The starting design is a 63-residue helical minibinder that lies against an HxlR-family DNA-binding transcriptional regulator from Actinoplanes. All structures and binding effects here come from computation, not measurement.

Target: MILGHLGLTGQSGTILCPGSLEVTIVSQPSRAGGCKAIVATKWMLILLHDLLPGPRRFTELKRDLDGISQRMLTATLRSLERDGLLTRTVHNAMPPHVSYALTPMGREMLAAAEPLMAWSTGNLPEIQAARADYDHRAGTEQNP

Starting binder: PSEEDLIRLLKKFPRLALLVFAIFEVTGGNKEKMIRQLRRLAKNAEPEDRRIYEEIIRELESL

This is the structural model for those sequences.
Amino acid sequence: MILGHLGLTGQSGTILCPGSLEVTIVSQPSRAGGCKAIVATKWMLILLHDLLPGPRRFTELKRDLDGISQRMLTATLRSLERDGLLTRTVHNAMPPHVSYALTPMGREMLAAAEPLMAWSTGNLPEIQAARADYDHRAGTEQNP
Amino acid sequence: PSEEDLIRLLKKFPRLALLVFAIFEVTGGNKEKMIRQLRRLAKNAEPEDRRIYEEIIRELESL
């Protein structure tokens, strides 16, 4: 149960992207958030797509992202804001409210991730064959 | 959908492949939940992307 949480097996917590991208579990904040954002947070990808049509409020996002906890949504929004992928705006209307919107960099990050995913899926049969060959050789060496 | 069905779907629709994968992960691969999320996103999508969403939904419904 706990070992799958650490990403040691590659079944849980692993993005479908092939082994050219490392899954990194980091206990400290990372300044190179682009690759970590793709690897670490499936909710980030859905959230960014939900913001493509325009700004959204927290309650609208919470309602629409079925299955996300309030804590997870809060953490995801903070991480994306910290990385400059979205902005948080306080409107001094009556009553005051907050909205979240993609930045140009947030839109560009989504576009940049598309060809990487396409490469990954296009090469998946070759990667699976390489993994199978490696696993066969490793199993043969351990049990000659 | 199986892992094989997912991979076939991702190859067929590269434009939204990363999103489809993320939805598969958060729904635990539950087909009905995946379709619900895709329909919600399609509703507000640009016309070009909406067509792709609808094709993906049809593929999932056929499974």

The binder's second helix supplies the core, with L18, L19, F21, A22, I23 and V26 covering a mostly nonpolar target surface around L45, I46, H49 and M117. Its first helix rests on target T121 and L124, and loop residue R15 pairs with target E114. Its third helix faces a more charged patch around target D50, R56 and D64.

The first mutant is L41Y, at a third-helix leucine that packs against target H49 and D50. The predicted binding outlook is negative relative to the start. No reliable pose emerges, so there are no new contacts to read, though a long, rigid ring may be an awkward fit here.

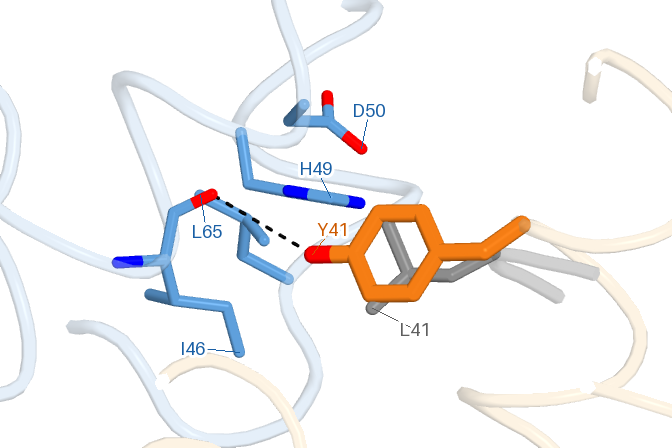
L41Y beside target H49 and D50, with the old side chain gray, the new one orange and target residues blue. In every panel, a dashed line is a polar contact in that particular model; the discussion ignores those that don't recur across predictions.

L19K replaces a core leucine lying against target I46 and H49. In the model, this greatly destabilizes the complex, and the binder finds no convincing placement. Burying a charge where a hydrocarbon sat is the likely cost.

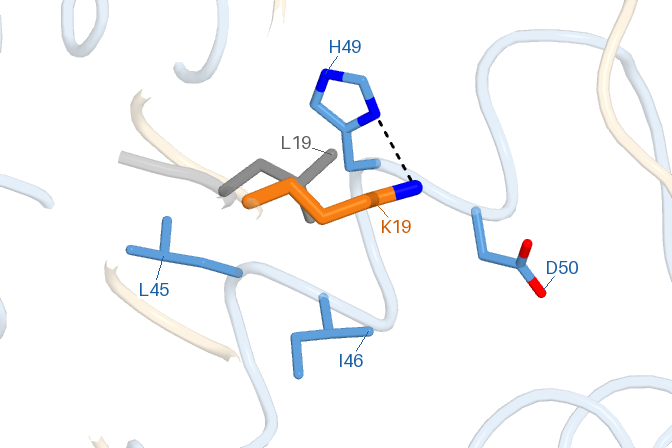
L19K with target L45, I46, H49 and D50.

L19F puts a ring in the same spot over target I46 and H49. Its computed effect on binding is about nil. The phenylalanine keeps H49 and trades I46 for target L110, while binder Y53 gains a hydrogen bond to H49 and binder L10 and L41 each lose a contact. Gains and losses appear to cancel.

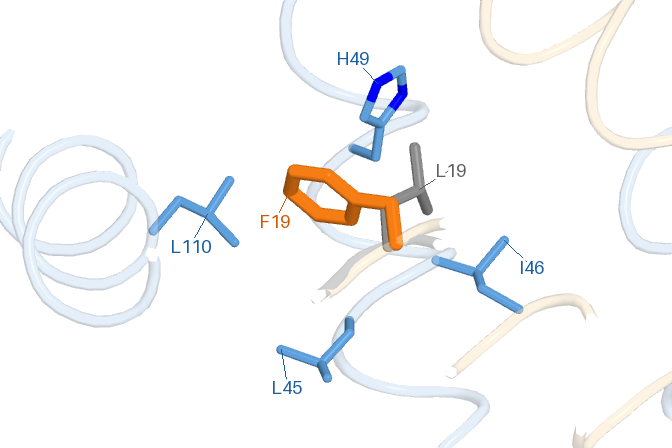
L19F with target I46, H49 and L110.

I23Q changes a second-helix isoleucine whose one partner is target I46. This variant is predicted to bind much like the running best, still the starting design. Glutamine also leans on I46, suggesting that its methylenes supply enough packing.

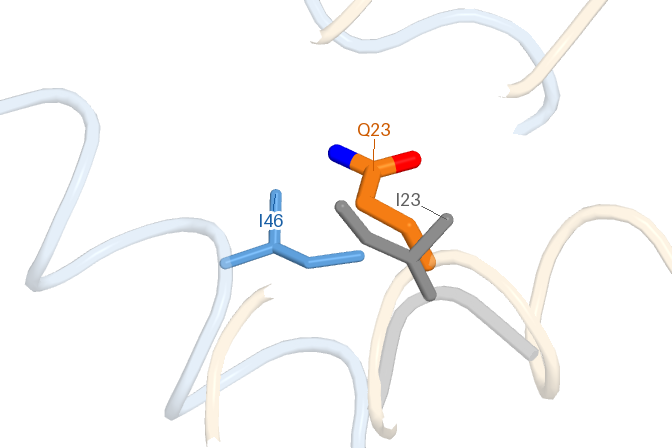
I23Q next to target I46.

Q37W enlarges a third-helix residue that only grazes target D64 and D66. The modelled outlook is neutral. Tryptophan reaches target W43, I46, L65 and D66, but the binder shifts and its R40 loses a salt bridge to target D50. The extra packing may only pay for what the shift disturbs.

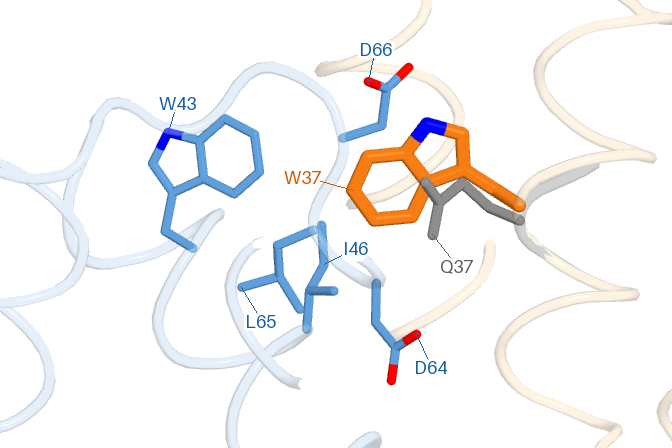
Q37W among target W43, I46, D64, L65 and D66.

N44D adds a negative charge to a third-helix position resting on target P53. The swap leaves predicted stability essentially unchanged. Aspartate keeps P53 and forms a salt bridge with target R56, but exposed ion pairs often earn little because water already solvates both partners well.

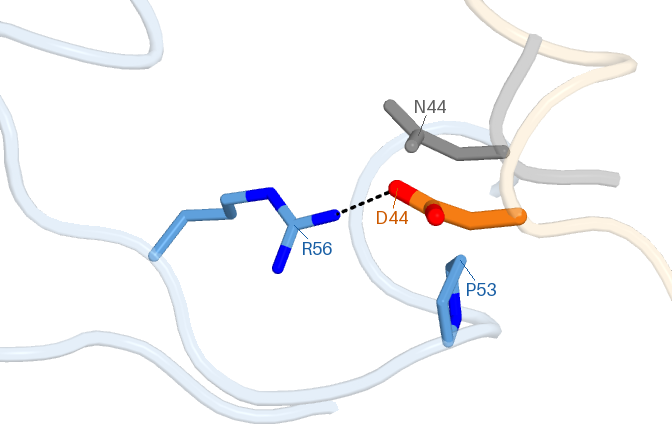
N44D with target P53 and R56.

L18T puts a small polar side chain in place of a core leucine that touches target L45 and M117. The computed effect on binding is strongly favorable, and this becomes the running best. Threonine hydrogen-bonds to target H49 and packs against A113 and M117.

The binder also repositions. Its Q37 and R40 now hydrogen-bond to the target backbone at D66 and R63, respectively, while the R15 and R40 salt bridges to target E114 and D50 disappear. My reading is that threonine gives the histidine a polar partner and lets the helices seat better.

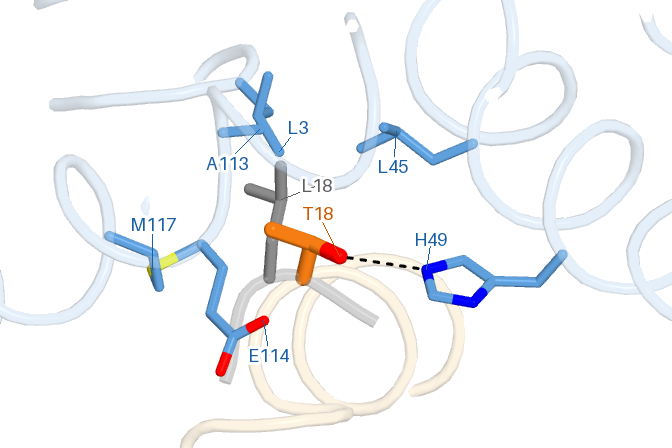
L18T with target L45, H49, A113 and M117.

With T18 carried forward, L19M changes the neighboring leucine, still against target I46 and H49. This mutant is predicted to be a far weaker binder than the running best, with no trustworthy pose. Methionine is nonpolar too, so hydrophobicity alone seems insufficient, and its flexible, unbranched shape may fill the space poorly.

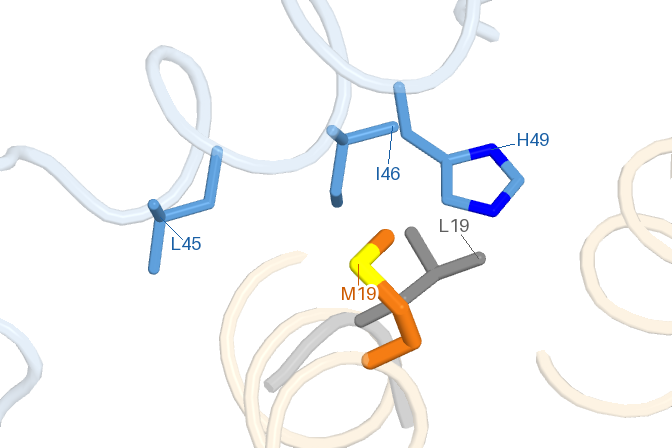
L19M with target L45, I46 and H49.

A22V adds two methyl groups to an alanine nestled among target K42, L45 and I46. The predicted outlook is strongly negative, and the model cannot settle on a complex. The helices probably approach too closely here to admit a branched side chain.

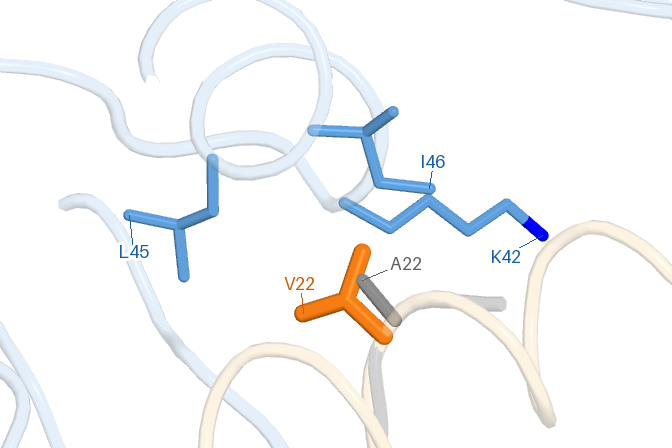
A22V with target K42, L45 and I46.

F21Y adds a hydroxyl to a ring that, in the running best, contacts target L6 and M117. It sharply destabilizes the modelled complex. Tyrosine keeps M117 and exchanges L6 for C17. Binder R40 returns to target D50, and the hydrogen bonds that arrived with L18T vanish. The hydroxyl may be hard enough to accommodate that it upsets the seating.

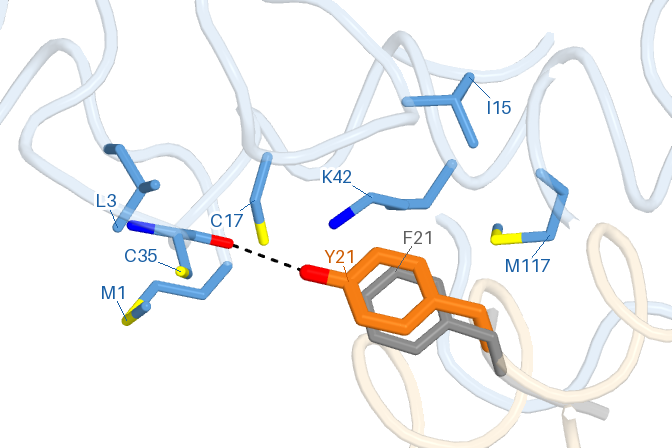
F21Y with target C17, K42 and M117.

L19I merely moves the branch point of the leucine on target I46 and H49. Its calculated effect on binding is very unfavorable. Isoleucine touches the same two residues, but the binder shifts, regaining its original salt bridges and losing the hydrogen bonds from T18, Q37 and R40. Branching next to the backbone, absent in both leucine and phenylalanine, may push the helix out of place.

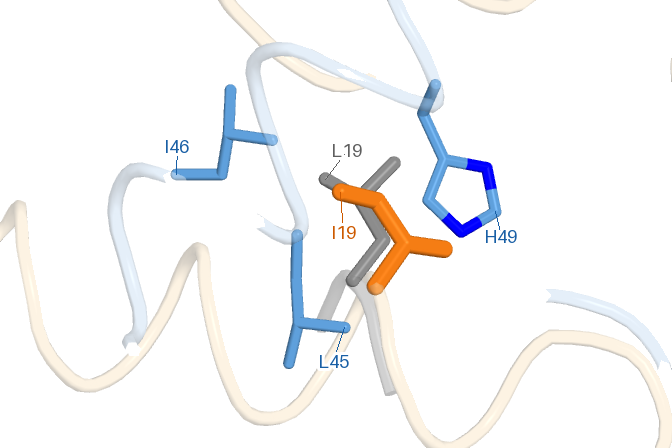
L19I with target L45, I46 and H49.

L19R offers target I46 and H49 a long, charged side chain instead of leucine. The variant is expected to bind far more weakly than the running best, and no dependable pose appears. As with lysine, charge probably suits this nonpolar spot badly, even with target D50 nearby.

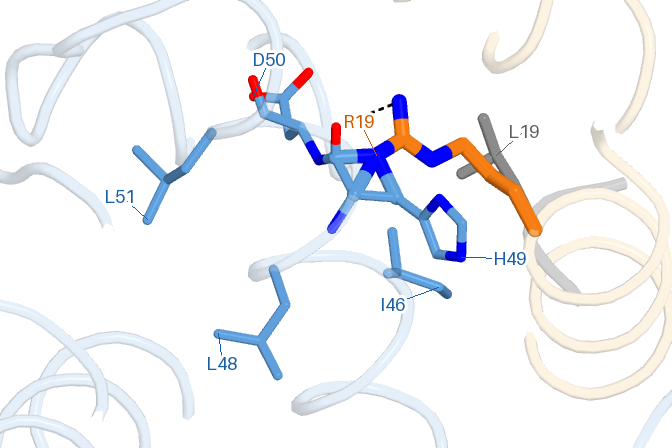
L19R with target I46, H49 and D50.

E3R reverses a charge near the binder's N-terminus, where glutamate only brushes target Q128. The computed outlook is strongly negative. Arginine hydrogen-bonds to the backbone of target G19 and the binder moves, with T18 losing target H49 and A113, and F21 losing M117. A contact at the edge seems to come at the core's expense.

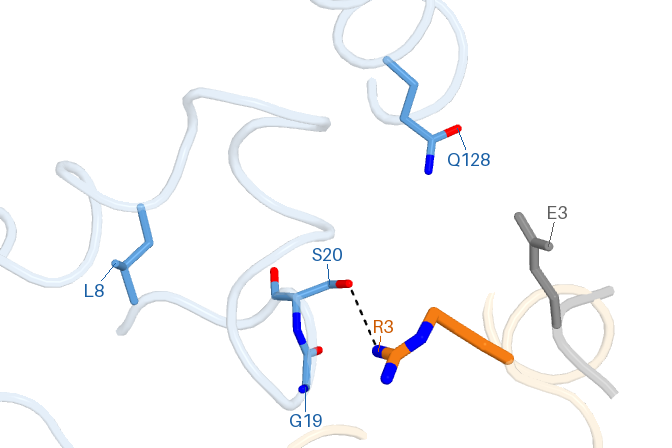
E3R with target G19 and Q128.

N44R lengthens the third-helix asparagine, which in the running best lies against target R56. The swap is predicted to stabilize the complex, so L18T+N44R becomes the running best. Arginine packs along target P53 and R56 and makes a salt bridge to D64, while binder R15 recovers target E114. These gains presumably outweigh the like charge of R56 and some lost packing elsewhere. The earlier aspartate was tried without T18, so the two are not a clean comparison.

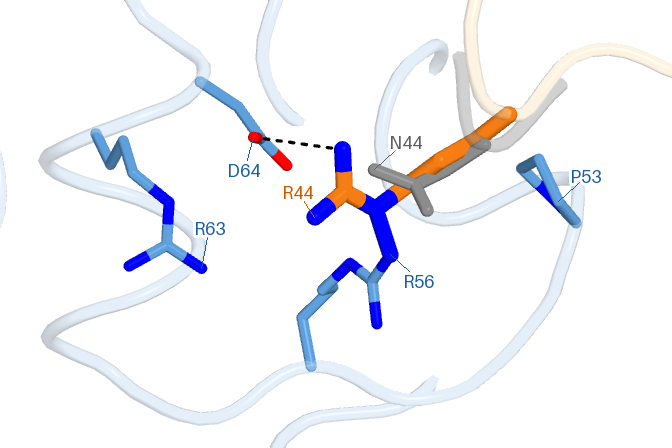
N44R with target P53, R56 and D64.

E55A trims a glutamate on the binder's fourth helix that has no lasting contact with the target. The modelled effect on binding is negligible. Alanine makes no steady contact either, as you would expect away from the interface.

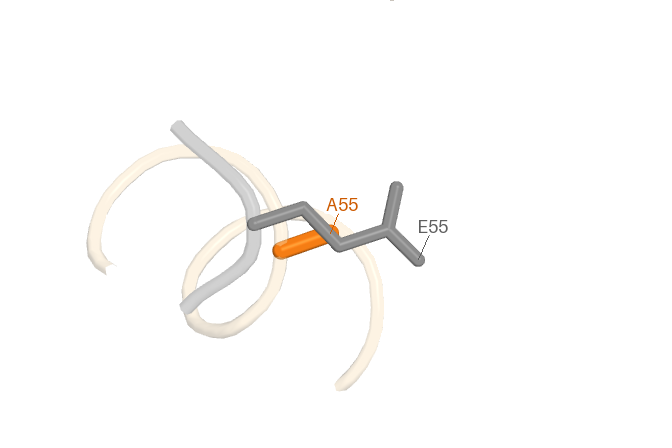
E55A, with no target residue close enough to be drawn.

T18F replaces the threonine that hydrogen-bonds to target H49 and touches A113 and M117. This mutant is a weaker predicted binder than the running best. The ring packs against target L45, A113 and M117, and binder A17 picks up M117, but the H49 bond is gone and binder Q37 leaves target L65. Added nonpolar contact apparently does not replace the polar one.

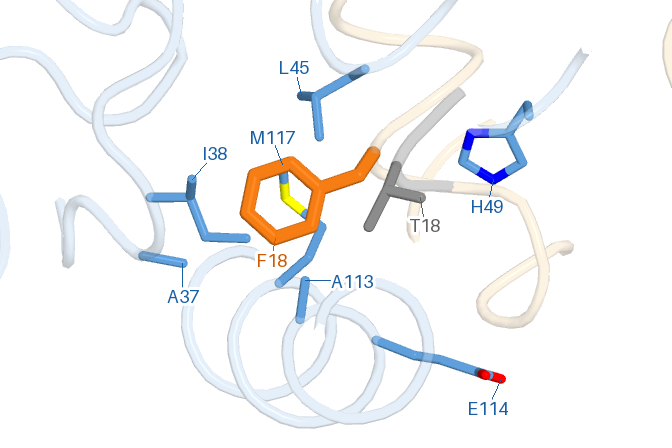
T18F with target L45, H49, A113 and M117.

I7V shortens a first-helix isoleucine resting on target L124. The predicted outlook is roughly neutral. Valine scarcely reaches L124 and the salt bridge from binder R15 to target E114 drops out, which suggests that neither contact carries much weight.

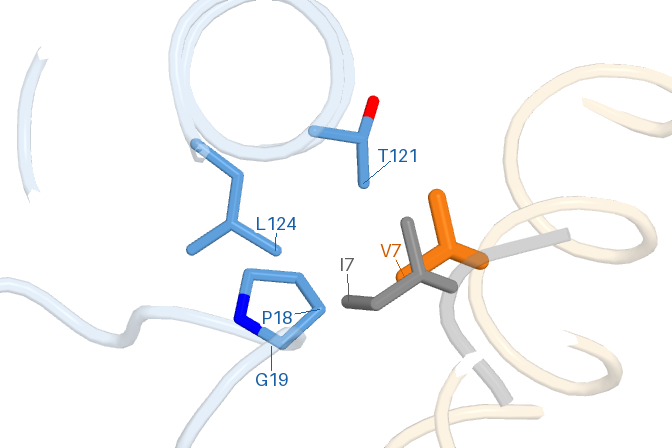
I7V with target T121 and L124.

T18H swaps the threonine facing target H49, A113 and M117 for a polar ring. The computed stability of the complex stays about the same. Histidine keeps the hydrogen bond and packs against H49, A113, E114 and M117. It loses the contact between binder Q37 and target L65 just as phenylalanine does, so the H49 bond is the likelier difference between the two rings. Threonine and histidine both make that bond, whereas leucine and phenylalanine cannot.

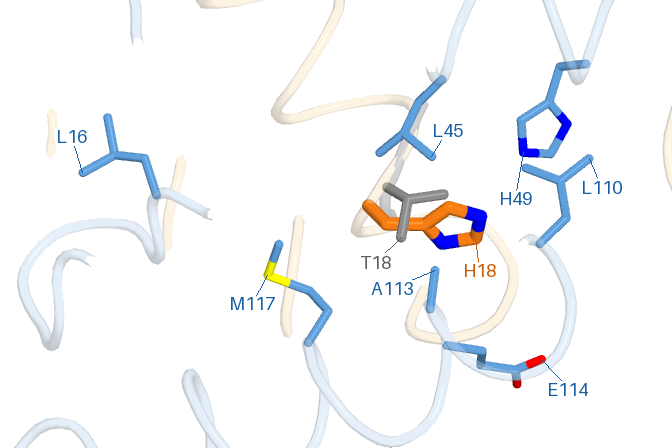
T18H with target H49, A113, E114 and M117.

The best design overall is L18T+N44R, with a confidently modelled interface and much better predicted binding than the start.

Final binder: PSEEDLIRLLKKFPRLATLVFAIFEVTGGNKEKMIRQLRRLAKRAEPEDRRIYEEIIRELESL

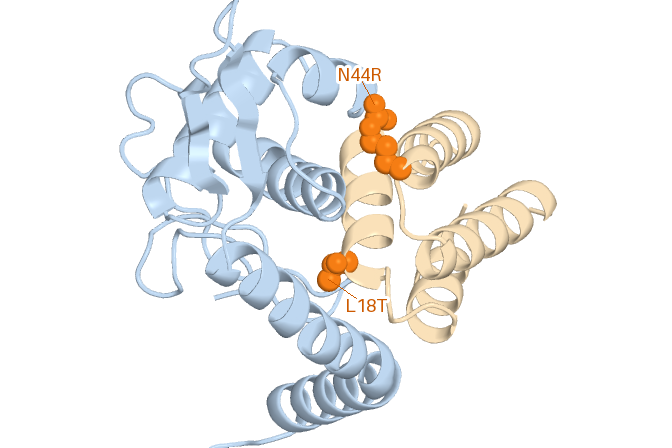
The whole final complex, with the target pale blue, the binder pale orange and the changed side chains, T18 and R44, as orange spheres.

For this target, the predictions favor a closely fitted second helix with a polar anchor. Binder position 18 wants a hydrogen-bond partner for target H49, either threonine or histidine. Position 19 favors leucine against target I46 and H49, with phenylalanine tolerated in the starting design. Position 22 does better as alanine than valine, and position 21 as phenylalanine than tyrosine against target M117.

On the third helix, the favored arrangement has Q37 and R40 bonding to the backbone of the target's R63 to D66 stretch, leucine at 41 against target D50, and arginine at 44 reaching target D64. Binder positions 7, 23 and 55 accept the swaps tried there.

The predictions argue against charge, methionine or isoleucine at binder position 19, tyrosine at 41 and arginine at 3. Be wary of any new contact that costs the hydrogen bond to target H49.